Researcher: The target is an M1 peptidase (membrane alanine aminopeptidase) domain-containing protein from Flavobacteriales, possibly just one domain of it.

Target sequence: MDQYIKGANMIHTIRQVINNDEKFRQILLGMNTDFYHKIVTSKQVEDYISKKAGIDFSLVFDQYLRTTQIPQLEYEQKGNQLKFRWNNTIKNFRMPVKLKSHSTHIAPTQEWQTITLANDKAVEIDDNYYIEVLKK

Starting nanobody: QVQLQESGGGLVQAGGSLRLSCAASGSISGIYFMTWYRQAPGKQREWVATMDSDGITNYASSVEGRFTLSRDNAKNTVYLQMNSLKPEDTAVYYCNLLLGASDYWGQGTQVTVSS

The predicted pose of the binder on its target:
């Protein structure tokens, strides 16, 4: 996988989890200012983003930067019942995912969960996450 | 940095009720999920119920109709009202908060339902 494409896709995923584009923009601007003419480690950049976002992205960074695996969201829909889990993740990986079809978020774990949707409209996962989707 | 404080566990006879509380320290905003899990001796941890930041609740089939989530936003606290308790509900109940991608866990509170 191309490192630039993987890095860009990870950053878009972080943007989506932050769910506040002004805050995301300020984080990017702050990095340009605070790291200007400095040699920084990957860990320093990761910590900066997490601190400024107020969200601990350490498991997200570990997943994308320290493994070759892309999280796979496995799901099955029967009417308004949605069953889902993560595959291909590090232990304890957590990340919310938006269902654009229902304008709501889910919080998968590696274990199966079932939720009741507001209606039986076919689920559509928001496209802005660097994940694979496996519909059953 | 968030800390979770669970309370409300105890010993109750079958058919009885308990209310568990999970209080979060600090301000919580944005996308989050407050989840209860439970773990009985010798068994794997199982999902019980989740409330999202929009207040939408979902329940495991084993507790649906008997357990109810609610929240008090002023206190950053989620409650699990457990009615019609059965001996198989006996477990340590853990509160979990997923705030964005930040995953916080409480220490657990014991619920024991005697026959």
């Amino acid at each position: 996988m191309d490192q630039y494409i993987k890095g860009a896709n990870m950053i878009h995923t972080i943007r989506q989890v932050i769910n506040n584009d002004e805050k995301f923009r300020q984080i990017l601007l702050g990095m340009n200012t605070d790291f200007y003419h400095k040699i920084v480690t990957s860990k320093q950049v990761e910590d900066y983003i997490s601190k400024k976002a107020g969200i601990d992205f350490s498991l997200v960074f570990d997943q994308y930067l320290r493994t070759t695996q892309i999280p796979q969201l496995e799901y099955e829909q029967k009417g308004n019942q949605l069953k889902f889990r993560w595959n291909n993740t590090i232990k304890n990986f957590r990340m919310p995912v938006k269902l654009k079809s229902h304008s709501t978020h889910i919080a998968p774990t590696q274990e199966w969960q079932t939720i009741t949707l507001a209606n039986d409209k076919a689920v559509e996962i928001d496209d802005n996450y660097y994940i694979e989707v496996l519909k059953k | 940095q968030v800390q979770l404080q669970e309370s409300g566990g105890g010993l109750v006879q079958a058919g009885g009720s308990l209310r568990l509380s999970c209080a979060a320290s600090g301000s919580i905003s944005g996308i989050y999920f407050m989840t209860w899990y439970r773990q009985a001796p010798g068994k794997q941890r199982e999902w019980v119920a989740t409330m999202d930041s929009d207040g939408i609740t979902n329940y495991a089939s084993s507790v649906e109709g008997r357990f109810t989530l609610s929240r008090d936003n002023a206190k950053n606290t989620v409650y699990l009202q457990m009615n019609s308790l059965k001996p198989e509900d006996t477990a340590v109940y853990y509160c979990n908060l997923l705030l964005g991608a930040s995953d916080y866990w409480g220490q657990g509170t014991q619920v024991t339902v005697s026959s």

Where does the nanobody sit?

Modeller: Across target strands around H105 and I115, and loops around D56, R94 and P96. All structures and outcomes here are computed, not measured, so real binding may differ.

Researcher: The first round makes the replacements L99I and G100V in the nanobody's CDR3. Both original residues graze target I55, and G100 also target V17 and P96.

Modeller: The pair is predicted to be very damaging and gives no reliable pose. Two beta-branched residues may overconstrain the loop.

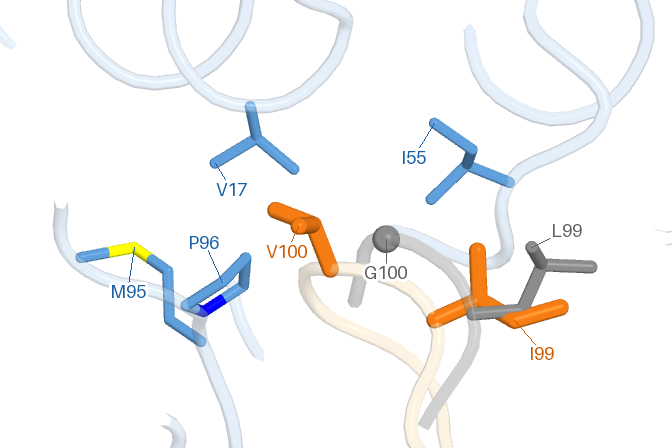
L99I and G100V overlaid on the earlier pose near target I55 and P96, with old side chains gray, new ones orange and target residues blue. Each close-up shows one of several predicted models, with close polar atoms joined by dashes; the text goes by what most predictions agree on, which may be fewer bonds.

Researcher: What about G100F with D52H? D52, in CDR2, only brushes target T104 and H105.

Modeller: That is a far poorer predicted binder, with uncertain placement. Phenylalanine may not fit where glycine does, but either replacement could be responsible.

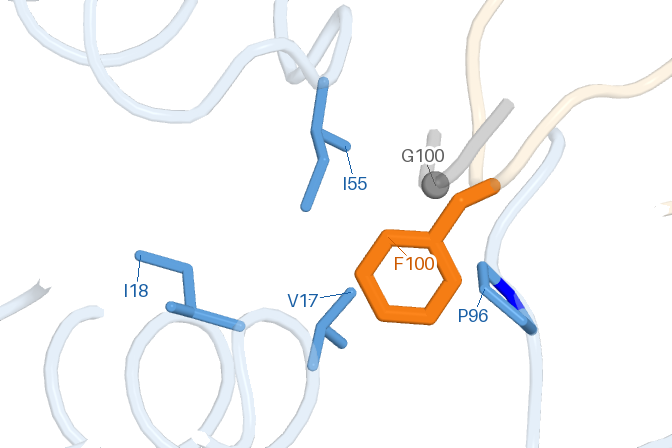
G100F near target V17, I55 and P96.

Researcher: And F33V? This CDR1 ring rests against target P96, H105, I106 and A107.

Modeller: It is predicted to be advantageous and becomes the current lead. Valine keeps target H105 and A107, binder D52 gains a hydrogen bond to target H105's backbone, and binder W47 and N58 add packing. The smaller residue may let its neighbours settle closer.

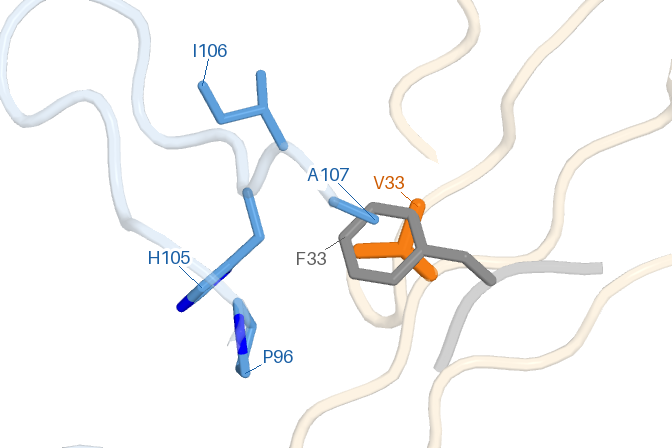
F33V beside target P96, H105 and A107.

Researcher: On that lead, what of N58H with G100F? N58, in CDR2, contacts target I115 and T116, while G100 still grazes its patch.

Modeller: Predicted binding is much poorer, and no dependable pose emerges. G100F is again a suspect, though not isolated.

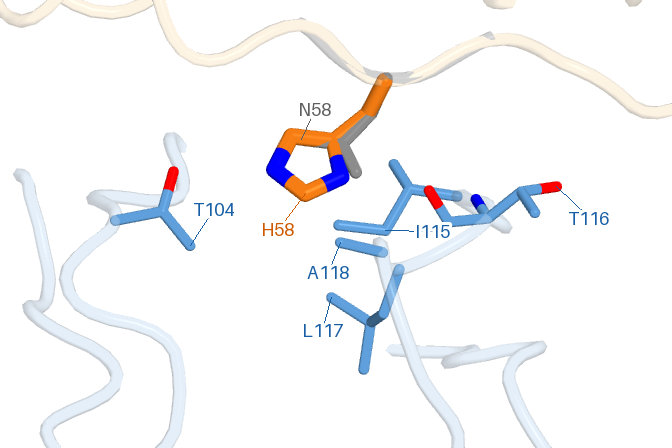
N58H overlaid on the earlier pose near target I115 and T116.

Researcher: How does I31F fare? I31, in CDR1, lies against target N19, P96 and H105.

Modeller: It is predicted to be severely damaging. The ring keeps target P96 and H105 but loses N19, and binder D52 loses its backbone bond. Extra bulk may displace neighbouring contacts.

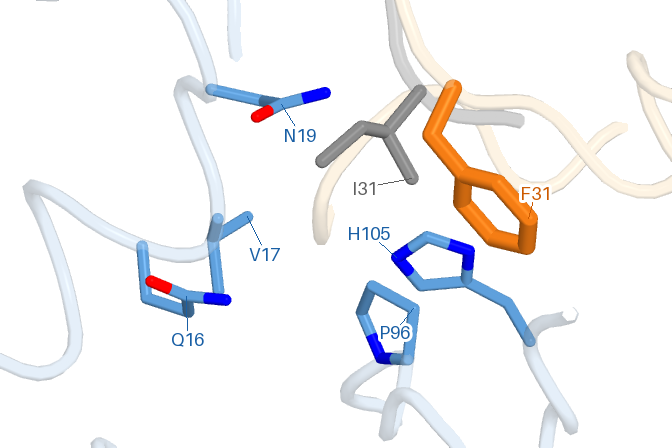
I31F among target N19, P96 and H105.

Researcher: Suppose N58H, beside target I115 and T116, comes with A101Q in CDR3, where alanine touches target F57?

Modeller: The result is a poorer predicted binder. Yet histidine hydrogen-bonds to target T104 and T116, and glutamine to the backbones of target L59, V60 and R94. These richer contacts don't explain the decline.

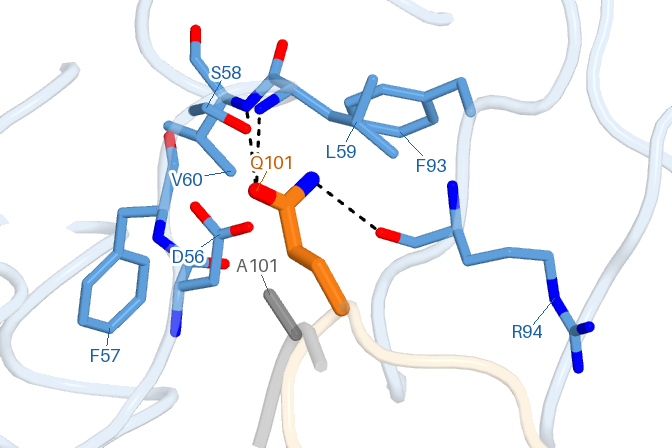
A101Q near target F57, L59, V60 and R94.

Researcher: What about G100S with S102M in CDR3? G100 skims target V17, I55 and P96, and S102 hydrogen-bonds to target D56's backbone.

Modeller: Together they are predicted to be damaging. Serine meets target I55 and methionine target D56, but the hydrogen bond goes, as does binder A101's contact with target F57. Larger side chains may distort this stretch.

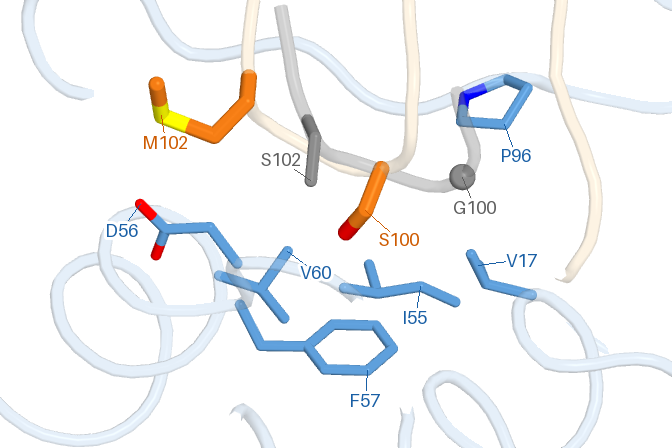
G100S and S102M beside target I55, D56 and F57.

Researcher: And V33F with A101P? Valine contacts target H105 and A107, and alanine target F57.

Modeller: This is a poorer predicted binder than the current lead. Phenylalanine adds target I106 and proline target V60, but the pose shifts, costing binder W47 some packing and binder D52 its backbone bond. Those losses may outweigh the gains.

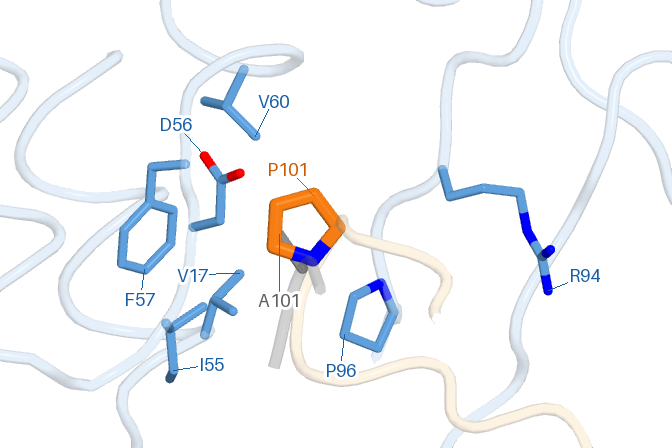
A101P near target F57 and V60.

Researcher: What if V33F accompanies I31F, replacing two residues that both touch target H105?

Modeller: That is predicted to be very damaging. Both rings reach target H105, but binder D52 loses hydrogen bonds to target T104 and H105, suggesting crowding again.

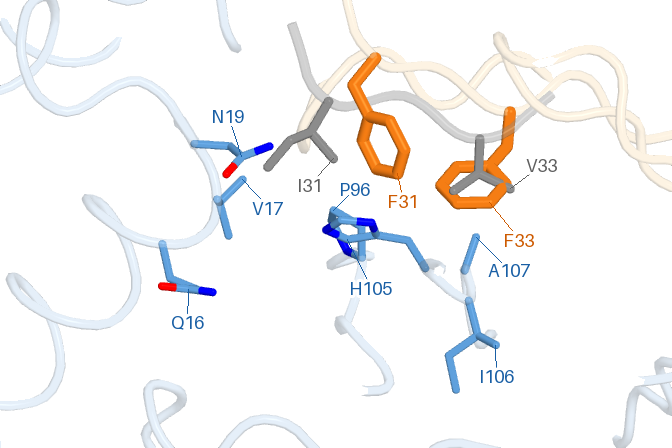
I31F and V33F around target P96, H105 and A107.

Researcher: How about I31T with S102G? Isoleucine contacts target N19, P96 and H105, and serine bonds to target D56's backbone.

Modeller: This better predicted binder becomes the current lead. Threonine keeps target P96 and H105 and hydrogen-bonds to target V17's backbone through both its hydroxyl and its own backbone. Glycine hardly reaches target D56. Binder S29 gains a bond to target K23, and binder D52 trades target T104 for more contact with target H105, though binder W47 and N58 lose some packing. Threonine may anchor CDR1 while glycine relaxes CDR3, but this round cannot separate them.

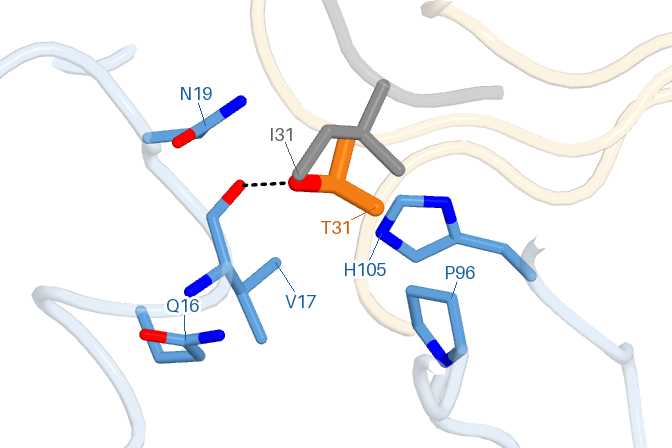
I31T beside target V17, P96 and H105.

Researcher: From there, what does D52L do? The aspartate now hydrogen-bonds to target H105's backbone and side chain.

Modeller: It makes a far poorer predicted binder, without a trustworthy pose. Leucine is similar in size but cannot supply those bonds, which probably explains it.

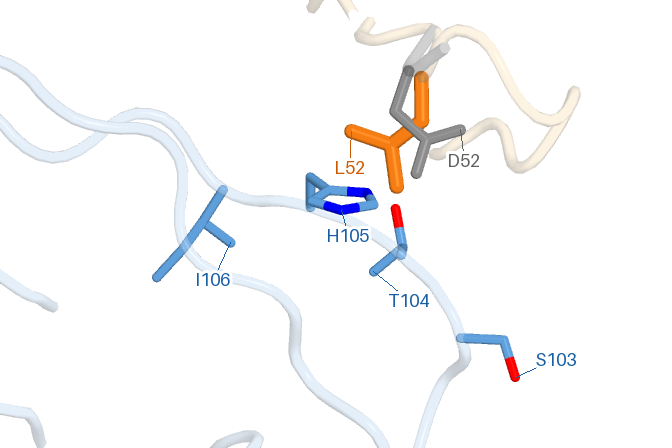
D52L overlaid on the earlier pose near target T104 and H105.

Researcher: And A101E? Alanine now shares a backbone hydrogen bond with target D56.

Modeller: It is predicted to be severely damaging, leaving the placement unresolved. Target D56 may repel the added negative charge.

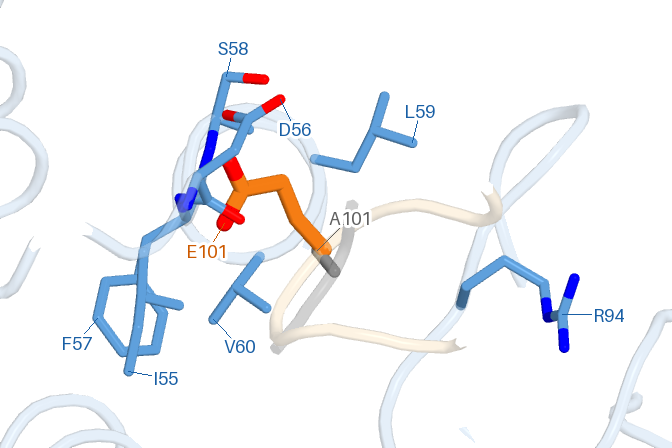
A101E overlaid on the earlier pose near target D56 and F57.

Researcher: What about G102S, restoring serine where glycine grazes target D56?

Modeller: Predicted binding is much poorer. Serine regains its bond to target D56's backbone, but binder Y37 loses its bond to target Q113, and binder L99 its packing against target I55. So glycine itself matters in this lead, perhaps by permitting a loop shape that serine disfavors.

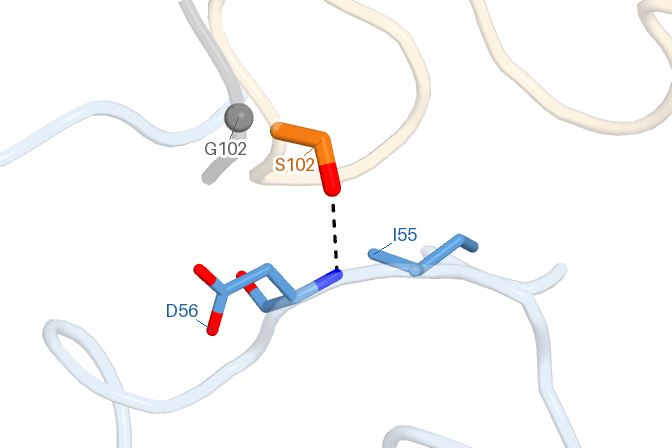
G102S beside target I55 and D56.

Researcher: And G30P with V33A in CDR1? Glycine skims target V17, I18 and I55, while valine meets target H105 and A107.

Modeller: The combination is predicted to be very damaging, with no convincing pose. Proline may strain the loop, or alanine may leave a gap.

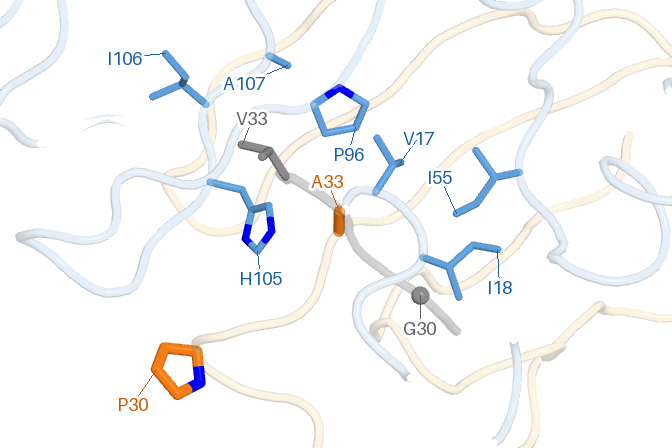
G30P and V33A near target V17, H105 and A107.

Researcher: What of Y59L with L99N? Y59, in CDR2, brushes target T116, and L99 rests against target I55.

Modeller: The pair is predicted to be advantageous and is kept. Both positions retain those contacts, and binder S29 gains a hydrogen bond to target A53's backbone. The benefit may be indirect, and neither replacement can be credited alone.

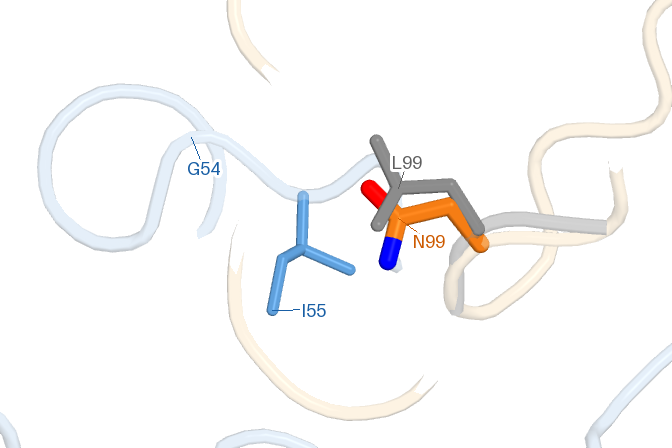
L99N beside target G54 and I55.

Researcher: Which design is best overall?

Modeller: That one, carrying I31T, F33V, Y59L, L99N and S102G. It is a far better predicted binder than the start, with a confidently modelled interface.

Its sequence: QVQLQESGGGLVQAGGSLRLSCAASGSISGTYVMTWYRQAPGKQREWVATMDSDGITNLASSVEGRFTLSRDNAKNTVYLQMNSLKPEDTAVYYCNLLNGAGDYWGQGTQVTVSS

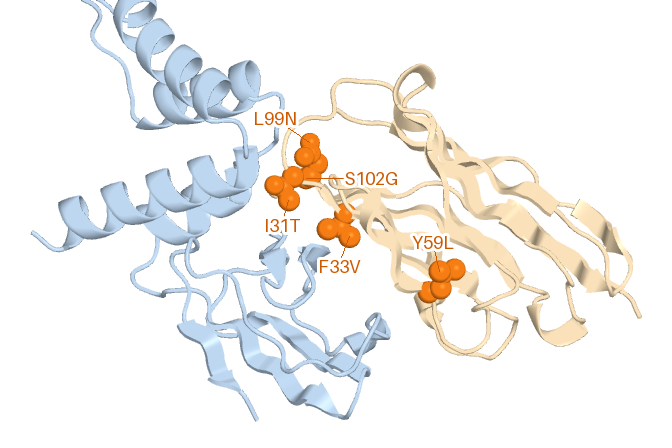
The final complex, with the target pale blue, the binder pale orange and changed side chains as orange spheres.

Researcher: So what does this target want from a binder?

Modeller: Around target H105, the predictions favor modest binder side chains: threonine at 31, valine at 33 and a hydrogen-bonding aspartate at 52. In CDR3 they favor small residues, G100, A101 and G102, with binder L98 packing against target R94 to P96 and binder D103 forming a salt bridge with target R94. Binder W47 supplies aromatic packing against target I115 and T116, while polar binder residues S29, Y37 and N58 add hydrogen bonds.

The predictions disfavor phenylalanine at binder positions 31 and 33, leucine at 52 and glutamate at 101. Every variant enlarging position 100 also fares worse, though always alongside another replacement. Extra local contacts are no guarantee of better predicted binding, especially when they cost contacts elsewhere.